# An antibody Fv against a DUF370 protein, mutation by mutation

The target was a DUF370 domain-containing protein from Bacillales. The binding site spanned a helical stretch and neighbouring strands and loops, mixing charged and hydrophobic side chains.

Target sequence: MYVHLGEDTLVRAIEIIAILDKETVKSSQYMQELLEKKDKDIIPLTKGTFKSIVITENAVYYSPLASGTLKKRSTKPVLQEL

Starting Fv: VH: QVQLQQSGPELVRPGASVKMSCKASGYTSNKRVIHWVKQRPGQALEWIGMIIASNGKATLNQKFRGKATLNVDKSSNTAYMQLSSLTSEDSAVYYCARAGTGFGYWGQGTTLTVSS VL: DIQMTQSPASLSASVGETVTITCRASENILFLLTWYQQKQGKSPQLLVYNAKRLAEGVPSRFSGSGSGTQFSLKINSLQPEDFGGYFCQHTVSRDRTFGGGTKLEVK

Predicted structure:
């Protein structure tokens, strides 16, 4: 199952570790620590304002879509993986 | 350890094209992103674009559309940048870099001189 | 595009002084600001990431601060090896804009 992050970019739902809201990250040490973890590629999806941050195993995506939108899209994996 | 080895200096005439390379080594996955950066003498760094090594998808700074073309050879773990229709404004050092939380790994640079 | 305005463009200082270099982003980039040091004729080297985190091997006299749109790099008690170029960069949009740079020269 794939999640559309905007700008014709798809990510496998199973690869998503976290979906963060831009404004909430400013006030959450936990979310800041998630963004600071590990050597990951950074893939911005827009030239300007982003609304959400999607963390996967190998990359961090900066998406123009709201985190709530992306969370709804990610709730239906192809098959349940534990 | 990650290393980025760039091709040697180039001296070319206006109107020509040039292709430079950036070979990654140190067991780093071919899934990583390679960035290209331009620096004219005494001037700021300028981001040209990036390429995802695993699938060859490139994203360019709008300023460099039509000027730069990015490619990757997955079998040799080598990224390439071609610059076309060269002018004296293209004379610069060109760096490749690999992402982390910033650009933590940089090539040594390729000097391009465009001279009549 | 997110623009980065770095100041000053040039700064003269003596060994032992404390200096501050600033970057302003045209939009909120959270803490996603990186500082590089570049010695004459060399590739850039990572100095500070995520606005405040020192890269490995960077002396504690360097410190980064700021979030949102306003960021600073402070160098306490300058050493001879600290003179050179300094650049900021954001990594949150496709333009990946660098600041214009600061040349730190010995007075």
């Amino acid at each position: 199952m794939y999640v559309h992050l905007g700008e014709d970019t798809l990510v496998r739902a199973i690869e998503i570790i976290a979906i963060l809201d831009k404004e909430t990250v400013k006030s959450s040490q936990y979310m800041q620590e998630l963004l600071e973890k590990k050597d990951k590629d950074i893939i911005p999806l827009t030239k300007g304002t982003f609304k959400s941050i999607v963390i996967t195993e190998n990359a961090v995506y900066y998406s123009p879509l709201a985190s709530g939108t992306l969370k709804k899209r990610s709730t239906k994996p192809v098959l349940q993986e534990l | 350890q990650v290393q980025l080895q760039q091709s040697g200096p180039e001296l070319v005439r206006p109107g020509a094209s040039v292709k430079m390379s950036c070979k990654a080594s140190g067991y780093t996955s071919n899934k990583r992103v390679i960035h290209w950066v331009k620096q004219r003498p005494g001037q700021a760094l300028e981001w040209i674009g990036m390429i995802i090594a695993s699938n060859g998808k490139a994203t360019l700074n709008q300023k460099f559309r039509g000027k730069a073309t990015l490619n990757v050879d997955k079998s040799s773990n080598t990224a390439y940048m071609q610059l076309s229709s060269l002018t004296s404004e293209d004379s610069a050092v060109y760096y490749c870099a690999r992402a982390g939380t910033g650009f933590g790994y940089w090539g040594q640079g390729t000097t391009l001189t465009v001279s009549s | 595009d997110i623009q980065m305005t770095q100041s000053p463009a040039s700064l003269s200082a003596s060994v032992g002084e404390t200096v501050t270099i600033t970057c302003r982003a045209s939009e909120n980039i959270l803490f996603l600001l990186t500082w590089y040091q570049q010695k004459q004729g060399k590739s850039p080297q990572l100095l500070v990431y995520n606005a405040k985190r020192l890269a490995e091997g960077v002396p504690s006299r360097f410190s980064g601060s700021g979030s949102g749109t306003q960021f600073s790099l402070k160098i306490n008690s300058l050493q001879p090896e600290d003179f050179g170029g300094y650049f900021c960069q954001h990594t949150v949009s496709r333009d990946r804009t660098f600041g214009g740079g600061t040349k730190l020269e010995v007075k």

All structures and binding effects here came from computer prediction, not laboratory measurement. Binder residues are marked HC (heavy chain) or LC (light chain), numbered sequentially along each chain; unmarked residues belong to the target. Each round was compared with the baseline, the best design so far.

## Round 1: LC positions 31 and 50

Asparagine went in place of LC Phe31, which lay against Val25, Gln32 and Leu35, and aspartate in place of LC Asn50, which grazed Leu35 and Glu36. According to the prediction, the pair made the binder far worse at holding the target. No reliable pose emerged. Losing a hydrophobic ring and putting negative charge near Glu36 were both plausible causes.

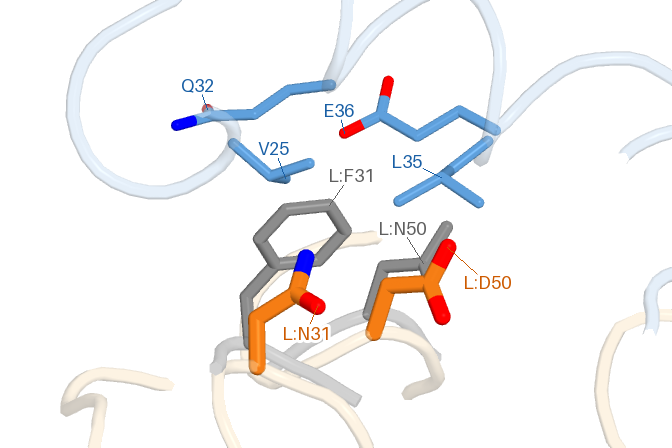
LC Asn31 and LC Asp50 overlaid on the earlier pose near Val25, Gln32, Leu35 and Glu36, with old side chains gray, new ones orange and target residues blue. Here and below, any dashes link polar atoms that lie close in one sampled model; the discussion ignores those that don't recur across predictions.

## Round 2: HC position 31 and LC position 91

This round put arginine in place of HC Lys31, which brushed Asp41, and valine in place of LC Thr91, which rested on Ile42. Relative to the baseline, the predicted result was a roughly equivalent binder. Both contacts persisted, probably because one swap preserved charge and the other shape.

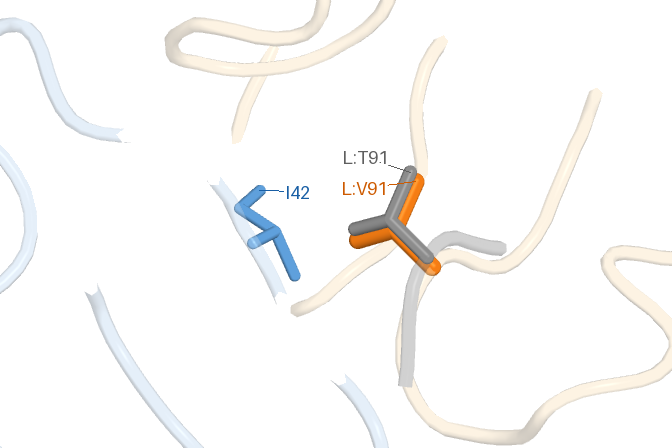
Valine in place of LC Thr91, with Ile42.

## Round 3: LC position 31

The sole mutation was tryptophan in place of LC Phe31, the ring against Val25, Gln32 and Leu35. Predicted binding weakened. Tryptophan kept those partners and added Glu36, but hydrogen bonds from LC Glu27 to Thr49 and LC Asn28 to Lys22 disappeared, as did LC Leu30's contact with Val25. The larger ring may have displaced its own loop.

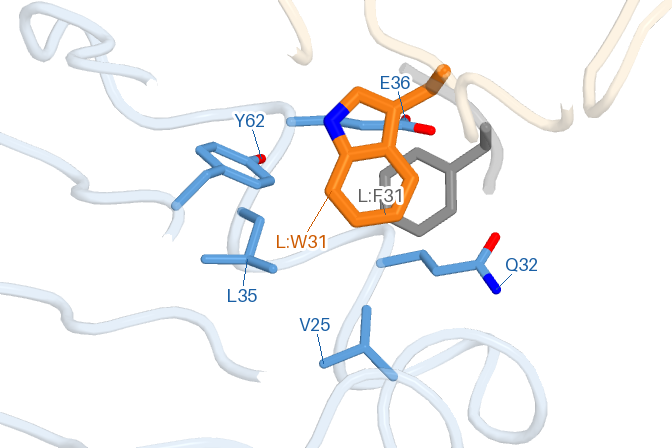
Tryptophan in place of LC Phe31, with Val25, Gln32, Leu35, Glu36 and Tyr62.

## Round 4: LC positions 31 and 93

Tryptophan in place of LC Phe31 came with threonine in place of LC Ser93, which touched Lys47 and hydrogen-bonded to its backbone. Here computed binding fell sharply, and no dependable pose was found. Tryptophan alone had cost less, suggesting that threonine's extra methyl fitted poorly beside Lys47.

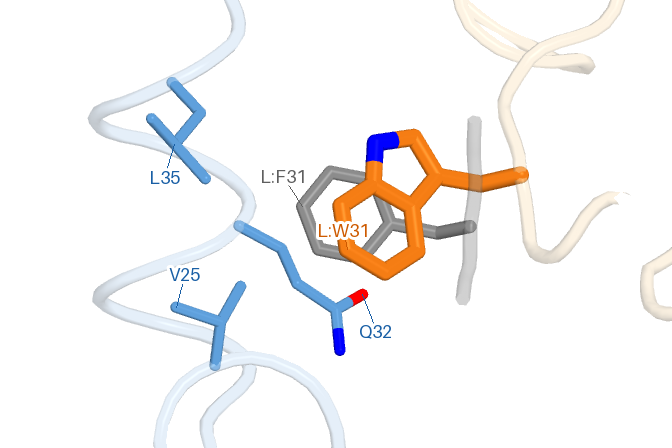
Tryptophan in place of LC Phe31, with Val25, Gln32 and Leu35.

## Round 5: LC positions 31 and 92

Tyrosine went in place of LC Phe31 on the helical patch, and threonine in place of LC Val92, which nestled against Phe50 and Tyr62. According to the prediction, this variant bound far worse than the baseline. Its placement was uncertain. Each mutation brought a hydroxyl to a largely hydrophobic contact, and either could have been costly.

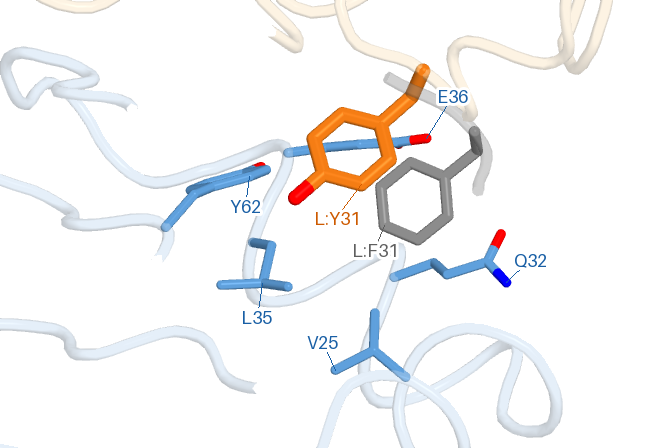
Tyrosine in place of LC Phe31, with Val25, Gln32, Leu35, Glu36 and Tyr62.

## Round 6: LC positions 31 and 94

Tryptophan in place of LC Phe31 was paired with glutamine in place of LC Arg94, which ran along Pro44 to Lys47 and shared a backbone hydrogen bond with Thr46. The pair was predicted to hold the target less well. Glutamine kept that bond and added one to Leu45's backbone, but lost Lys47; tryptophan lost Leu35. The loop losses of round 3 recurred, so tryptophan might have explained the decline.

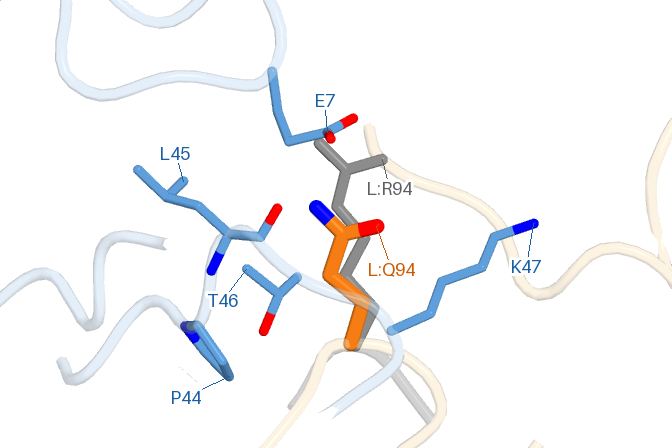
Glutamine in place of LC Arg94, with Glu7, Pro44, Leu45, Thr46 and Lys47.

## Round 7: LC positions 27 and 31

Lysine went in place of LC Glu27, Thr49's hydrogen-bond partner, and asparagine in place of LC Phe31, beside Val25 and Leu35. Relative to the baseline, this was a much poorer binder in the model. No credible pose resulted. Both asparagine variants had now fared badly, hinting that the patch needed a large hydrophobic partner, though neither isolated the mutation.

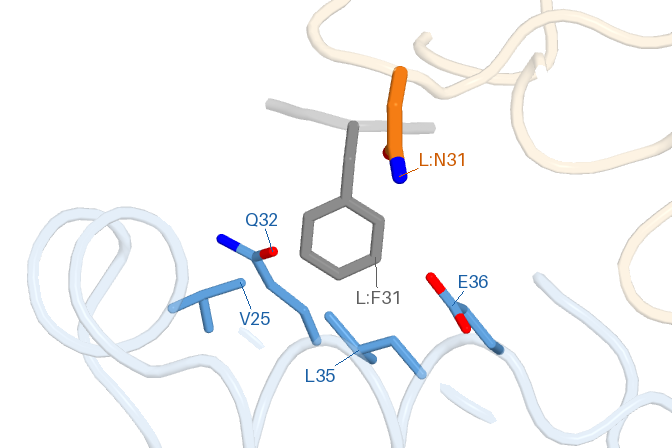
Asparagine in place of LC Phe31, with Val25, Gln32, Leu35 and Glu36.

## Round 8: HC positions 99 and 101

Glycine went in place of HC Ala99, which skimmed Lys40, Asp41 and Ile42, and histidine in place of HC Thr101, which grazed Glu36, Lys38 and Ile42. Predicted binding improved, and the pair became the baseline.

Histidine lay against Glu36, Lys38 and Asp39, hydrogen-bonding to Lys38's backbone and, through its own backbone, to Asp39. The backbone of HC Gly100 bonded to Asp41. Glycine's flexibility and histidine's reach may together have seated the loop more closely. The three LC contacts lost in round 3 vanished here too.

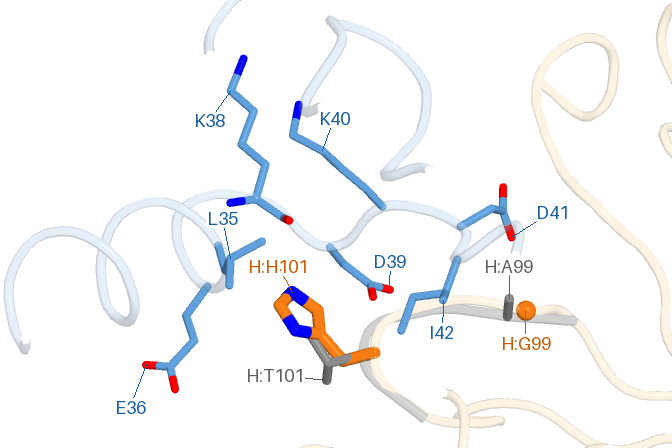
Histidine in place of HC Thr101 and glycine in place of HC Ala99, with Glu36 and Lys38 through Ile42.

## Round 9: LC position 31

Tryptophan in place of LC Phe31, still against Val25, Gln32 and Leu35, was tested on the new baseline. Here it raised predicted binding and was carried forward. The ring covered Val25, Lys26 and Gln32. The contacts it had previously cost were already gone, so its broader surface perhaps now came without that penalty.

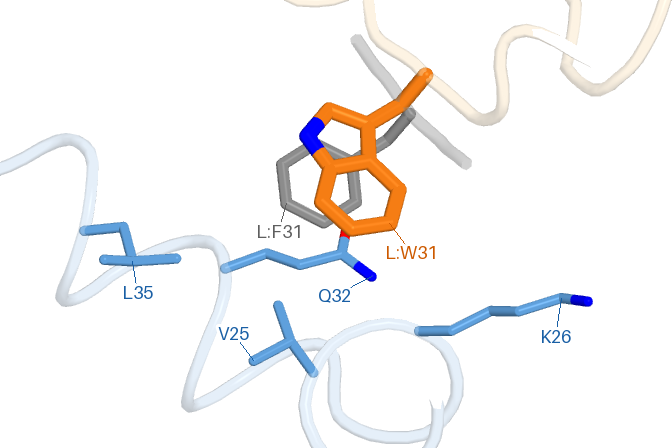
Tryptophan in place of LC Phe31, with Val25, Lys26, Gln32 and Leu35.

## Round 10: HC position 104 and LC position 53

Serine went in place of HC Gly104, which had no consistent target contact, and lysine in place of LC Arg53, salt-bridged to Glu33 and Glu36. According to the prediction, the variant bound much like the baseline, which was retained. Serine made no lasting contact and lysine bridged only Glu36, suggesting that the Glu33 bridge was dispensable.

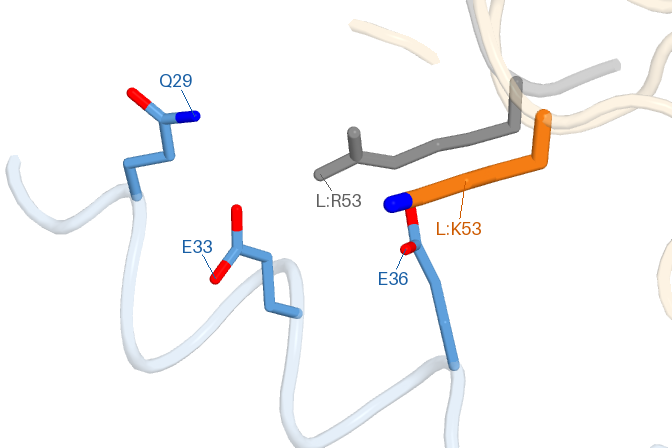
Lysine in place of LC Arg53, with Gln29, Glu33 and Glu36.

## Round 11: HC position 53 and LC position 94

Isoleucine went in place of HC Ala53, which lacked a stable target contact, and threonine in place of LC Arg94, now touching Leu45 and Thr46 and salt-bridged to Glu7. The modelled binder became worse at holding the target. Threonine kept the Thr46 backbone bond and gained one to Lys47's backbone, but could not bridge Glu7. HC Val33 and HC His101 also lost backbone bonds to Asp41 and Lys40, respectively, so either mutation could have contributed.

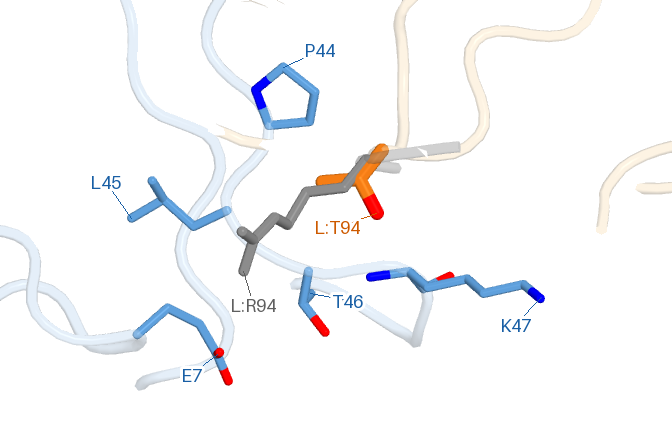
Threonine in place of LC Arg94, with Glu7, Pro44, Leu45, Thr46 and Lys47.

## Round 12: LC position 30

This round tested isoleucine in place of LC Leu30, which sat among Lys22, Lys26 and Phe50. Relative to the baseline, it gave a poorer predicted binder. The Lys22 contact was lost, although LC Trp31 and HC His101 reached Leu35. Branching nearer the backbone probably suited this spot less well.

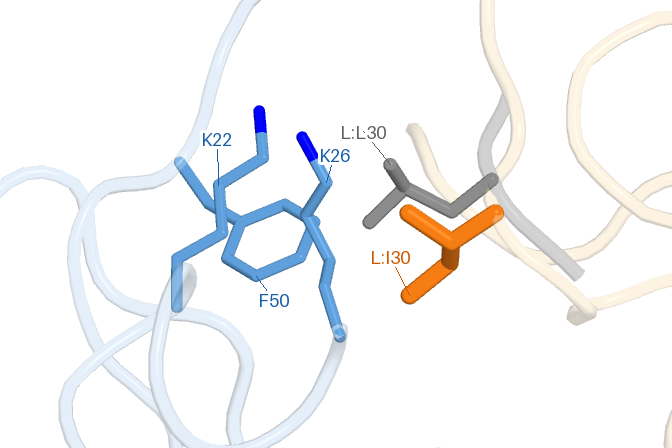
Isoleucine in place of LC Leu30, with Lys22, Lys26 and Phe50.

## Round 13: LC positions 49 and 50

Glycine went in place of LC Tyr49, a framework residue grazing Glu36, and tyrosine in place of LC Asn50, which touched and hydrogen-bonded to Glu36. Computed binding strengthened, making this the baseline.

Tyrosine rested on Glu36 without that bond, perhaps using room freed by the glycine. Elsewhere, HC Lys31 gained a salt bridge to Asp39, while HC Arg32 lost its bridges to Asp39 and Asp41, and HC Arg98 its bridge to Asp39. These exchanges did not clearly explain the gain.

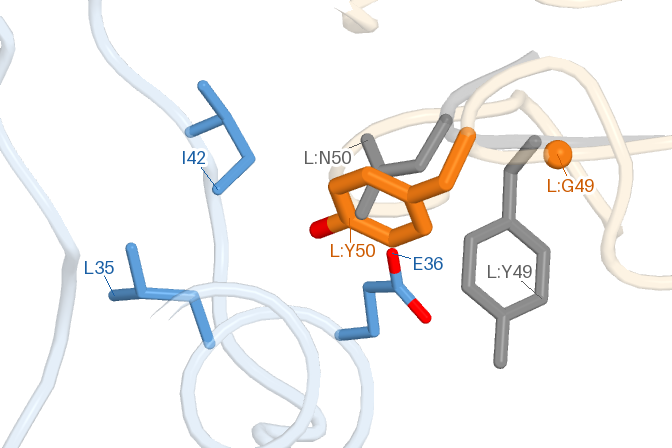
Tyrosine in place of LC Asn50 and glycine in place of LC Tyr49, with Leu35, Glu36 and Ile42.

## Round 14: LC positions 30 and 91

Aspartate went in place of LC Leu30, among Lys22, Lys26 and Phe50, and isoleucine in place of LC Thr91, now just brushing Pro44 and Tyr62. Here predicted binding dropped steeply. Aspartate formed salt bridges with both lysines, but left Phe50 and approached the like-charged Glu23; isoleucine made only glancing contacts. Exposed salt bridges may have been poor compensation for hydrophobic packing, though aspartate was not tested alone.

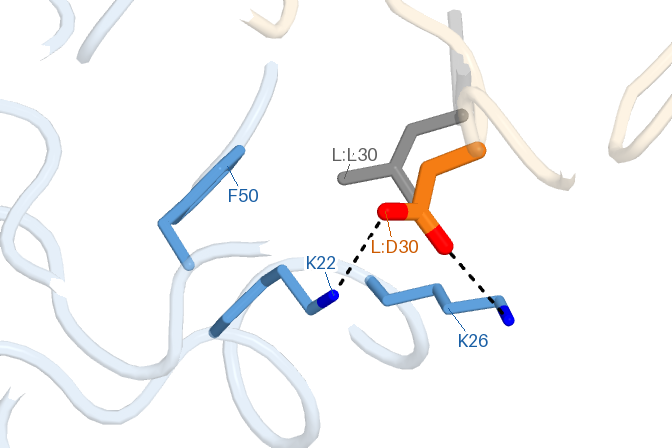
Aspartate in place of LC Leu30, with Lys22, Lys26 and Phe50.

## Round 15: LC positions 50 and 96

Tryptophan went in place of LC Tyr50, which lay on Glu36, and tyrosine in place of LC Arg96, hydrogen-bonded to Ile42's backbone. According to the prediction, the variant bound far worse than the baseline. Tryptophan spread onto Val25, Gln32 and Leu35, and tyrosine kept the bond and touched Pro44, but HC Lys31 lost Asp39 and Lys40. The bulkier rings may have shifted the Fv.

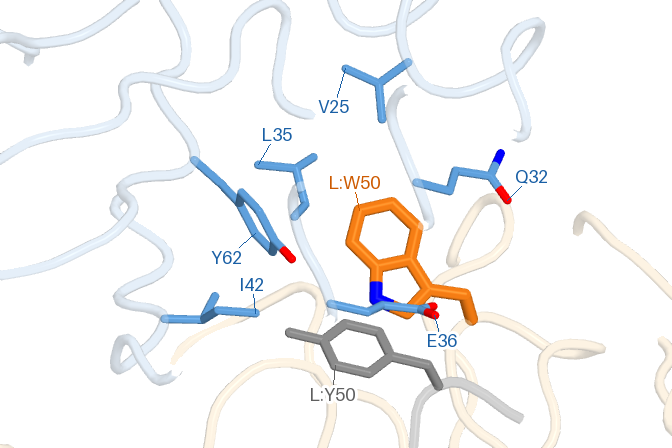
Tryptophan in place of LC Tyr50, with Val25, Gln32, Leu35, Glu36, Ile42 and Tyr62.

## What the predictions favored

The round 13 design was the best overall, carrying HC Gly99, HC His101, LC Trp31, LC Gly49 and LC Tyr50. It was predicted to bind far better than the starting Fv, with moderate confidence in the interface.

Final Fv: VH: QVQLQQSGPELVRPGASVKMSCKASGYTSNKRVIHWVKQRPGQALEWIGMIIASNGKATLNQKFRGKATLNVDKSSNTAYMQLSSLTSEDSAVYYCARGGHGFGYWGQGTTLTVSS VL: DIQMTQSPASLSASVGETVTITCRASENILWLLTWYQQKQGKSPQLLVGYAKRLAEGVPSRFSGSGSGTQFSLKINSLQPEDFGGYFCQHTVSRDRTFGGGTKLEVK

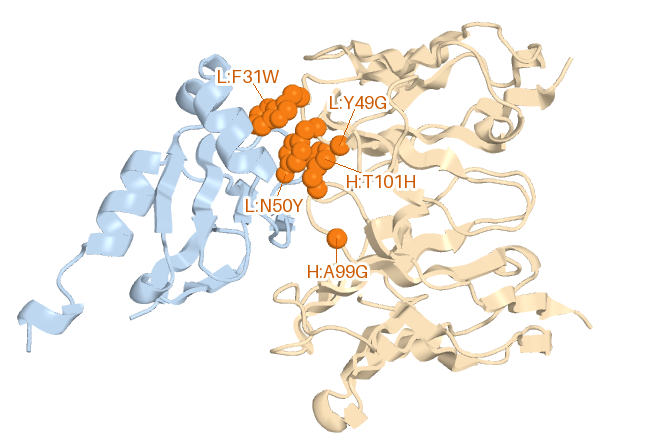
The final complex, with the target pale blue, the binder pale orange and side chains differing from the start as orange spheres.

The predictions favored a large aromatic at LC 31 against Val25, Gln32 and Leu35, with tryptophan helping only after the HC loop changed. Hydrophobic LC Leu30, LC Leu32 and LC Val92 covered Phe50, and HC Met50 covered Ile43. Two pairs helped as units: HC Gly99 with HC His101, although histidine's contacts were not evident in the final model, and LC Gly49 with LC Tyr50 beside Glu36.

Positive side chains met the acidic spots: HC Lys31 at Asp39, arginine or lysine at LC 53 for Glu36, and LC Arg94 at Glu7. Hydrogen bonds linked the backbones of HC Arg32 and HC Val33 to Asp41, LC Arg94 to Thr46, and LC Arg96 to Ile42.

The predictions disfavored isoleucine at LC 30 and, on evidence from paired mutations, small polar residues at LC 30, 31 and 92, threonine at LC 93, and bulkier rings at LC 50 and 96 together. Extra contacts alone were no guarantee of better predicted binding.